Interviewer: The target is a biotin/lipoyl attachment domain-containing protein from Variovorax: MQDIALRTPQLAAWLAGTDIGLLELRTPEGTLRLGRQGDEIIELPDEEAEPELLVIHAPSVGVFLHSHPLAAAPLVRIGEHVEAGQTVGLLKIGPLLLPVTAPQAGIVDGVHAADGLAVGFGTPLVGVHPL

The starting antibody Fv, numbered sequentially along each chain, is: VH: EVQLLESGGGLVQPGGSLRLSCAASGFTVSSAGMSWVRQAPGKGLEWVSSIYRSGGEIYYADSVKGRFTISRDNSKNTLYLQMNSLRAEDTAVYYCARPRVIRGRPYMGIGVWGQGTTVTVSS VL: QAVLTQPASLSASPGASASLTCTLRSGFRVGVYVIYWYQQKPGSPPQYLLRYNSDSDKQQGSGVPSRFSGSKDASANAGILLISGLQSEDEADYYCMIYLGMRHVFGGGTKLTVL

Structure prediction before any mutation:
């Protein structure tokens, strides 16, 4: 998207000189959509079908933690890219801290359980949109 | 242009039933998640239920679980909310809603709202 | 306790700025979640305004003026909707929302009055 964003003014100027109603440019970084609204060219949202979701569930009872107890920052944020095996949260089971890991690479799209929430087997914890 | 139009609201006694419909145009309901959101008179917005494009992921607010059923008919491009065992607190304007999913950013925020249909539950 | 808390009302003068807050409950860090904003005028359905995750990951709704912007205040654990150059048509109810993965959670709404 960033390379496309740098060229957006040039593409809008080109489109303004045509009678084309919609320009859609798809790249690995994202999609740019420019449309005609009245006399001006505006950027349109790139809408798609709902993505497939991967939900990481609690493997046992415990307390779900967004961060290590000694750290300030959460382990993941929505919109963050994660790798397979990356820790996305912790499950405290008595004295133990077990990692909750992403089974494959993707973009985090949900953090379902609150920090400090007591959870049971199968409780949804983190959602990931696979790449 | 994406449009959502609700119908089926009305006056009903407590314990009664209603079925709300939401006719969609400009997109196929099977390609998007769909939601119902309600607003009691003078109150804020309350999410009620969602059905995601696979059809196997259906979720309900705790206040309606066991009484309301969300469904869709892809051949009619229509979303439904079957409401049973209605209570006075179910009185609200009911909105049909669609998340806006943007490629590369799989965020499920509500982007498109219908006009609403009014349900009144009163003796 | 509510997941999202908004002040019930806010007043501001035409031409001024209004800063509408959406405070997340303990256990929901604002840095983790995308904050969605909606405007609702009397007798009308809500309208999507914008979402904010970060300065590099935000999106303005179609036709929404640039004087509407989102941000986050980590120290207050809050999402912020800033409306600059207030106009009379900005008088409305404003709702924040977060997506928790399986459900949507709305704030209670703020009535903005432009005096």
């Amino acid at each position: 998207m960033q390379d496309i964003a740098l060229r957006t003014p040039q593409l809008a100027a080109w489109l303004a000189g045509t009678d084309i109603g919609l320009l859609e440019l798809r790249t690995p970084e994202g999609t740019l959509r420019l449309g005609r609204q009245g006399d001006e060219i505006i950027e349109l949202p790139d809408e798609e079908a709902e993505p497939e979701l991967l939900v990481i569930h609690a493997p046992s009872v415990g307390v779900f933690l967004h961060s290590h107890p000694l750290a300030a920052a959460p382990l993941v944020r929505i919109g963050e890219h994660v790798e397979a095996g990356q820790t996305v949260g912790l499950l405290k089971i008595g004295p133990l801290l077990l990692p909750v890991t992403a089974p494959q690479a993707g973009i985090v799209d949900g953090v379902h359980a609150a920090d400090g929430l007591a959870v049971g087997f199968g409780t949804p914890l983190v959602g990931v949109h696979p790449l | 242009e994406v449009q959502l139009l609700e119908s089926g609201g009305g006056l009903v006694q407590p314990g009664g039933s209603l079925r709300l419909s939401c006719a969609a145009s400009g997109f196929t309901v099977s390609s998007a998640g769909m939601s119902w959101v309600r607003q009691a008179p003078g109150k804020g917005l309350e999410w009620v239920s969602s059905i995601y494009r696979s059809g196997g992921e259906i979720y309900y607010a705790d206040s309606v679980k066991g009484r309301f059923t969300i469904s869709r008919d892809n051949s009619k491009n229509t979303l439904y909310l079957q409401m049973n065992s209605l209570r006075a607190e179910d009185t609200a304007v009911y909105y049909c809603a669609r998340p806006r999913v943007i490629r590369g950013r799989p965020y499920m925020g509500i982007g498109v709202w219908g006009q609403g249909t009014t349900v009144t539950v009163s003796s | 306790q509510a997941v999202l808390t908004q002040p019930a009302s806010l007043s501001a003068s035409p031409g001024a700025s209004a800063s509408l807050t959406c405070t997340l409950r303990s256990g929901f860090r604002v840095g983790v979640y995308v904050i969605y904003w909606y405007q609702q005028k009397p007798g009308s359905p809500p309208q999507y305004l914008l979402r904010y995750n970060s300065d590099s990951d935000k999106q303005q709704g179609s036709g929404v003026p640039s004087r509407f912007s989102g941000s986050k205040d980590a120290s207050a654990n809050a999402g912020i909707l800033l409306i600059s150059g207030l106009q009379s048509e900005d008088e409305a109810d404003y709702y924040c929302m977060i997506y928790l993965g399986m459900r949507h959670v709305f704030g209670g709404g703020t009535k903005l009055t432009v005096l």

Designer: All structures and binding effects here are computed rather than measured, so they may be mistaken.

Interviewer: Suppose VL L100Q is introduced. What happens to binding?

Designer: It likely weakens greatly. VL L100, in CDR-L3, hydrogen-bonds through its backbone to target H112. Glutamine could do the same, yet this design has no reliable bound pose, so the contacts leave the loss unexplained.

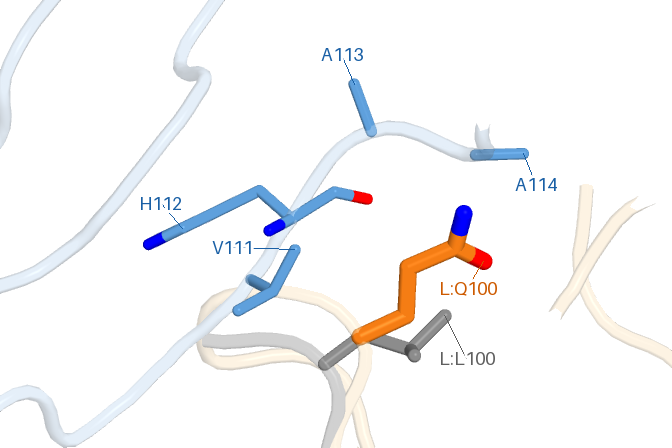
VL L100Q is overlaid on the parent pose near target V111, H112, A113 and A114, with the old side chain gray, the new one orange and the target blue. Each close-up shows one of several predicted models, with close polar atoms joined by dashes; only those that persist from model to model count as bonds in the text.

Interviewer: Does VH Y52W with VL G101I compromise binding relative to the parent sequence?

Designer: Yes, severely, in the prediction. VH Y52 in CDR-H2 has no stable target contact, and VL G101 in CDR-L3 only grazes target H112. The new design has no dependable placement. Added bulk may be responsible, but neither change is isolated.

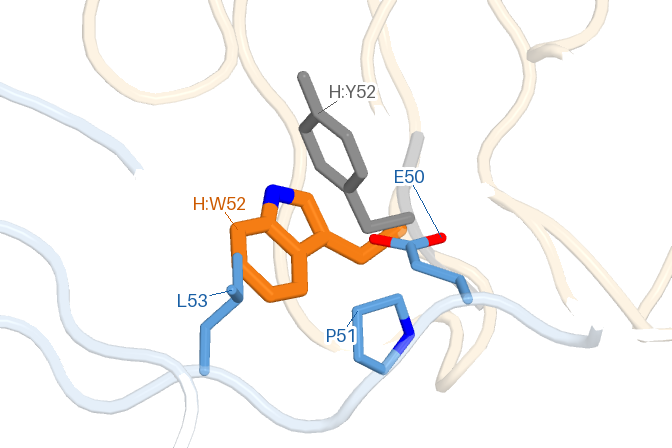
VH Y52W is overlaid on the parent pose near target E50, P51 and L53.

Interviewer: Does VL Y33N make this a weaker binder?

Designer: Yes, it is predicted to be much weaker. This CDR-L1 tyrosine rests against target I78 and V111 and hydrogen-bonds to the latter's backbone. With asparagine, no convincing complex forms, plausibly because a short polar side chain cannot cover that hydrophobic patch.

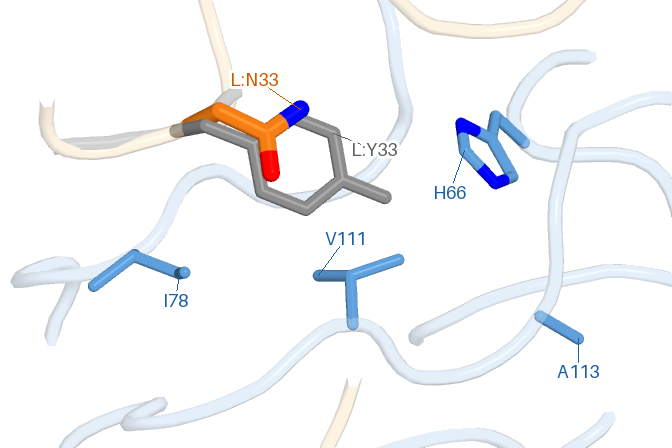
VL Y33N is overlaid on the parent pose near target H66, I78, V111 and A113.

Interviewer: Sum up the effect of VH Y107R.

Designer: A large predicted decline. This CDR-H3 tyrosine makes no consistent target contact, and the arginine design's pose is uncertain, so the contacts offer no explanation.

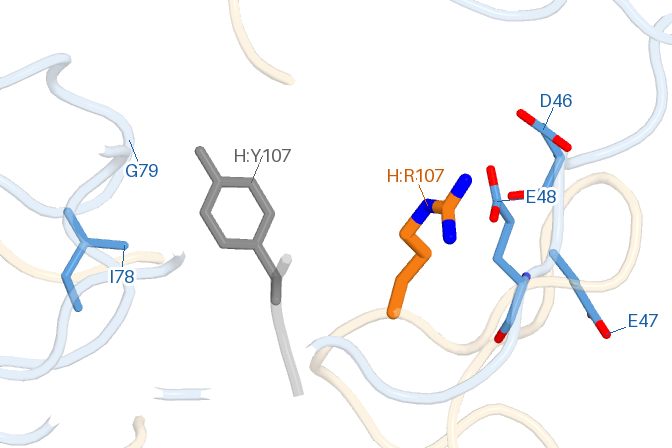
VH Y107R is overlaid on the parent pose near target E47, E48, I78 and G79.

Interviewer: Suppose VH Y52V is introduced. How does binding respond?

Designer: It probably falls sharply. The tyrosine has no lasting contact to lose, yet the valine design cannot be placed reliably. The ring might support the loop's shape, but that is an inference.

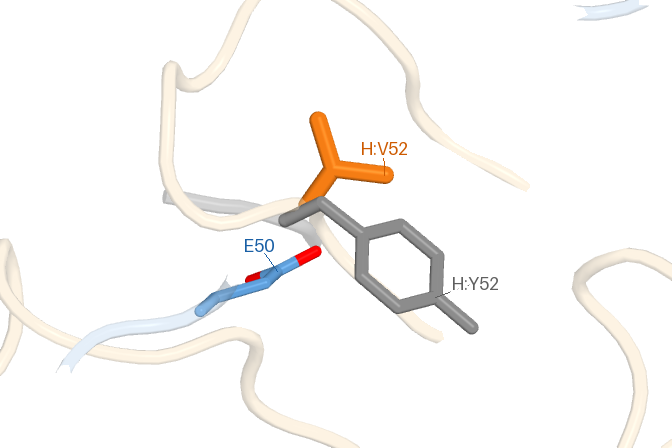
VH Y52V is overlaid on the parent pose near target E50.

Interviewer: Does VL G31D compromise binding?

Designer: No, it is a large predicted improvement. The CDR-L1 glycine only brushes target R77. Aspartate forms a salt bridge and a backbone hydrogen bond with that arginine and lies against target P74. VL R29 also meets that proline, while losing its hydrogen bond to target S67. Pairing opposite charges probably drives the gain, and this design becomes the parent sequence.

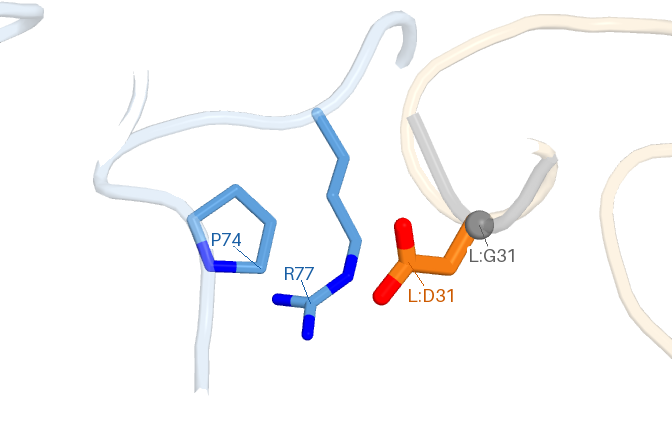
VL G31D is shown near target P74 and R77, with the old binder overlaid on the new pose.

Interviewer: Does VH P106F with VL L100W make a weaker binder?

Designer: Yes, far weaker, as modelled. VH P106 in CDR-H3 nestles against target I107, D109 and H129, while VL L100 shares a backbone hydrogen bond with target H112. No trustworthy pose remains after the changes. Large aromatic rings may crowd either site.

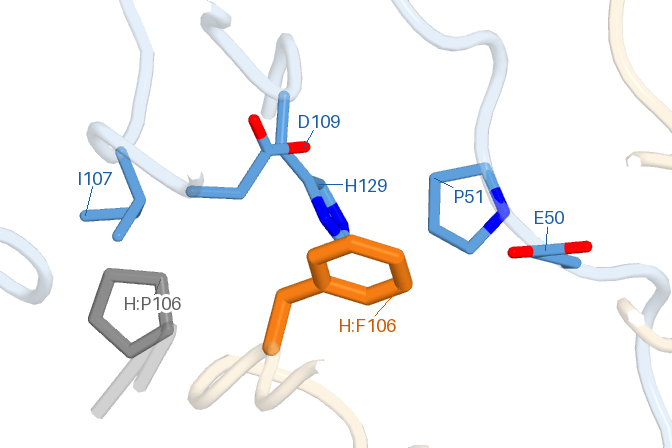
VH P106F is shown near target E50, I107, D109 and H129.

Interviewer: Briefly, what is the consequence of VL G27Y?

Designer: A steep predicted decline. This CDR-L1 position keeps its backbone hydrogen bond to target D115, and tyrosine adds packing there. However, the pose shifts: VH P106 loses target H129, which VH V101 picks up, and VH R103 reaches target L131. These contacts do not clearly explain the drop, though the loop may need glycine's flexibility.

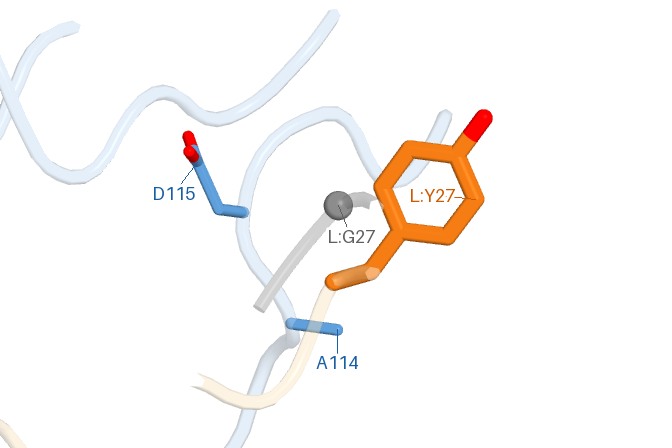
VL G27Y is shown near target A114 and D115.

Interviewer: Suppose VH Y107I and VL D31W come together. What happens?

Designer: Binding probably weakens a great deal. In the current parent sequence, VH Y107 lies against target I78 and G79, and VL D31 engages target P74 and R77. The changed design has no credible pose. Tryptophan cannot keep the salt bridge, although either change could contribute.

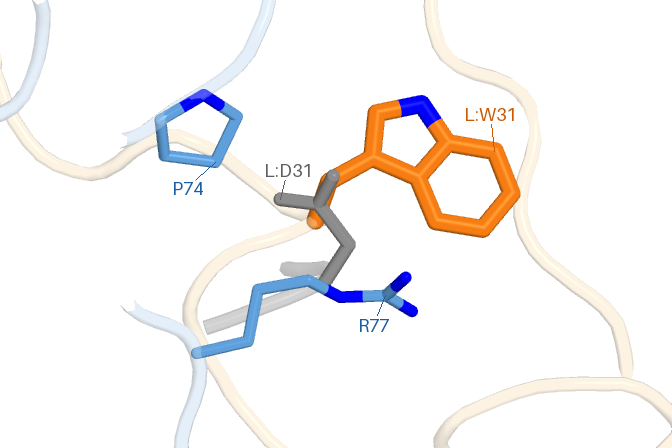
VL D31W is shown near target P74 and R77.

Interviewer: Does VH G33R with VL Y33V compromise binding?

Designer: Yes, the predicted loss is large. In a shifted pose, the CDR-H1 arginine keeps glycine's backbone hydrogen bond to target E50 and adds salt bridges to target E50 and D109. The VL valine, however, only skims target I78 and loses both the packing and the hydrogen bond at target V111. Given VL Y33N, losing the tyrosine is a plausible cause, but the arginine's effect is not isolated.

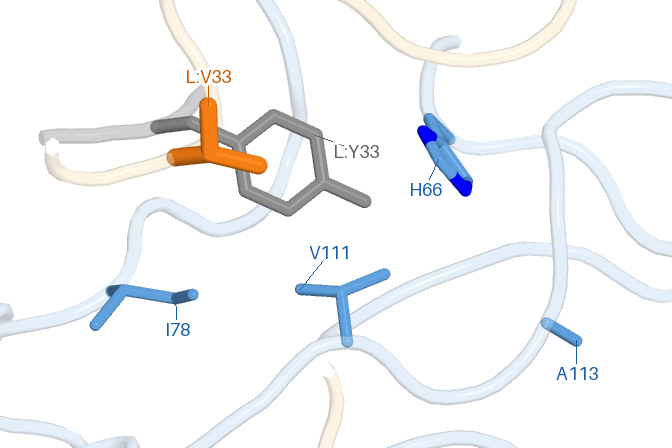
VL Y33V is shown near target H66, I78, V111 and A113.

Interviewer: Does VH M108H with VL L100Q make a weaker binder?

Designer: No, a stronger one is predicted, and both changes enter the parent sequence. In CDR-H3, methionine's packing against target E50 gives way to a histidine hydrogen bond with target D109. VL Q100 replaces leucine's backbone bond to target H112 with a side-chain bond to that residue's backbone, and also rests against it. As the pose shifts, VL Y99 meets the same histidine and VL D31 loses its backbone bond to target R77. VL L100Q alone fares poorly in the starting sequence, so its effect seems to depend on context.

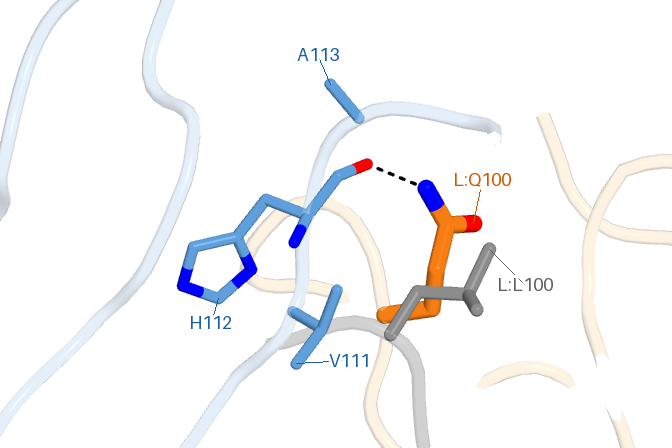
VL L100Q is shown near target V111, H112 and A113.

Interviewer: What is predicted for VH G33S?

Designer: Improvement. Glycine now makes only glancing contact with target E50, whereas serine hydrogen-bonds to it through both backbone and side chain. The pose adjusts, bringing VH Y107 back against target I78 and G79, while VH P106 loses target D109. A small hydroxyl donor appears to suit the glutamate, and this design becomes the parent sequence.

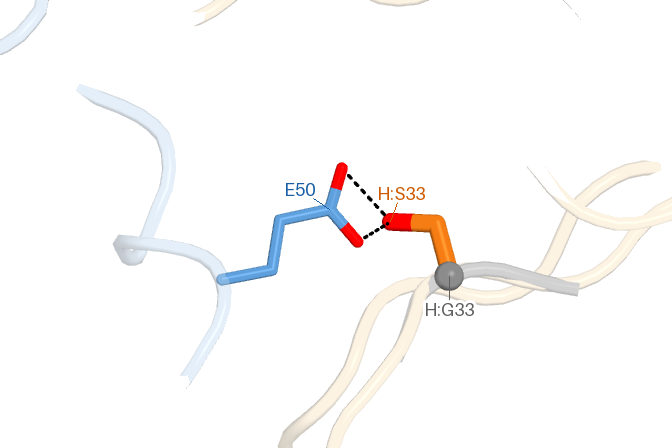
VH G33S is shown near target E50, with the old binder overlaid on the new pose.

Interviewer: Suppose VH T28D is introduced. What happens to binding?

Designer: Probably very little. Neither residue at this CDR-H1 position holds a target contact. Elsewhere, VH R53 gains a hydrogen bond to the backbone of target E50 as VH S31 loses one, and VL Y99 meets target G110. The parent sequence stays.

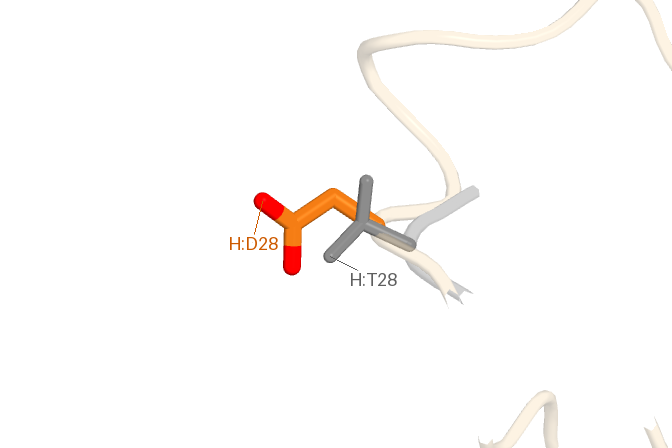
VH T28D is shown with the old binder overlaid on the new pose and no target residue close enough to draw.

Interviewer: Does VL F28W compromise binding?

Designer: Yes, it is predicted to. The CDR-L1 phenylalanine sits against target A114, and tryptophan extends across target H112 and A113 too. VH R105 gains a hydrogen bond to the backbone of target G79. VL D31 gains packing against target P74 but loses its salt bridge to target R77, which may outweigh the additions. The change is dropped.

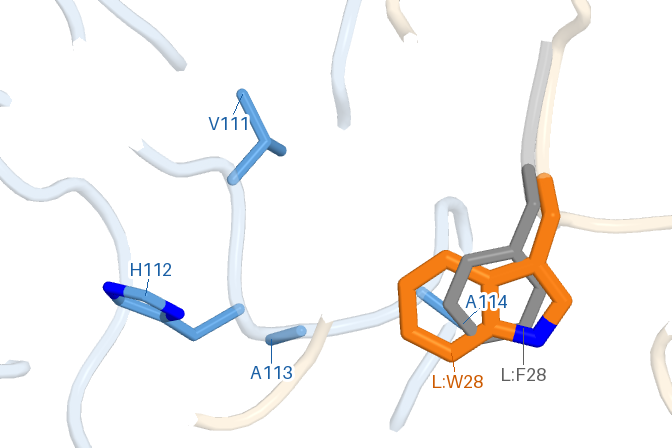
VL F28W is shown near target V111, H112, A113 and A114, with the old binder overlaid on the new pose.

Interviewer: Does VH F27I make a weaker binder?

Designer: No, predicted binding is about the same. The CDR-H1 phenylalanine has no persistent target contact, and isoleucine scarcely reaches target E47, which suggests a peripheral position. VL D31 gains contact with target P74, but the parent sequence stays.

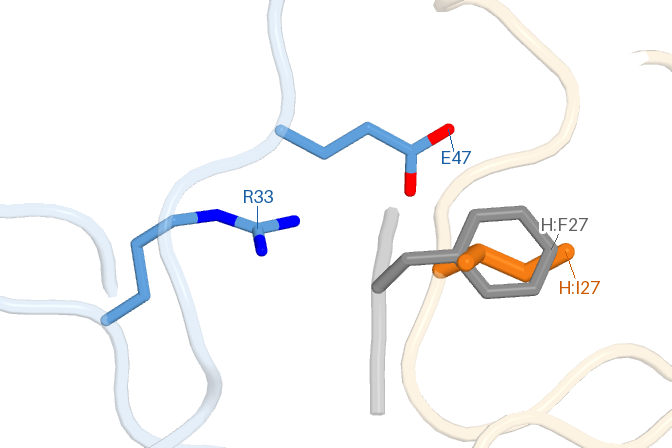
VH F27I is shown near target R33 and E47.

Interviewer: Which design is best overall?

Designer: The one carrying VL G31D, VL L100Q, VH M108H and VH G33S, which is predicted to bind far better than the start: VH: EVQLLESGGGLVQPGGSLRLSCAASGFTVSSASMSWVRQAPGKGLEWVSSIYRSGGEIYYADSVKGRFTISRDNSKNTLYLQMNSLRAEDTAVYYCARPRVIRGRPYHGIGVWGQGTTVTVSS VL: QAVLTQPASLSASPGASASLTCTLRSGFRVDVYVIYWYQQKPGSPPQYLLRYNSDSDKQQGSGVPSRFSGSKDASANAGILLISGLQSEDEADYYCMIYQGMRHVFGGGTKLTVL

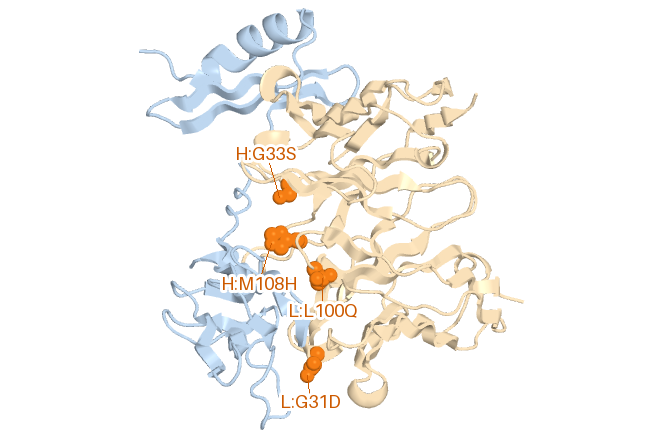
The final complex is shown with the target pale blue, the binder pale orange and the side chains that differ from the start as orange spheres.

Interviewer: What does this target want from a binder?

Designer: The predictions favor a covered hydrophobic patch with matched polar partners around it. VL V32, Y33 and V34 cover the surface around target I78 and V111, with tyrosine supplying both a ring and a hydrogen bond. Target R77 favors an acidic partner, VL D31, and target E50 a small donor, VH S33. The polar side chains of VH H108 and VL Q100 engage target D109 and H112 respectively, although they are supported only as a pair.

The predictions also favor keeping VL G27 and F28, VH Y52 and Y107 and, less certainly, VH P106. In the final complex, those two tyrosines lie against target L53 and target I78 and G79 respectively. Avoid shrinking VL Y33, sacrificing the salt bridge to target R77, or adding aromatic bulk merely to gain contacts.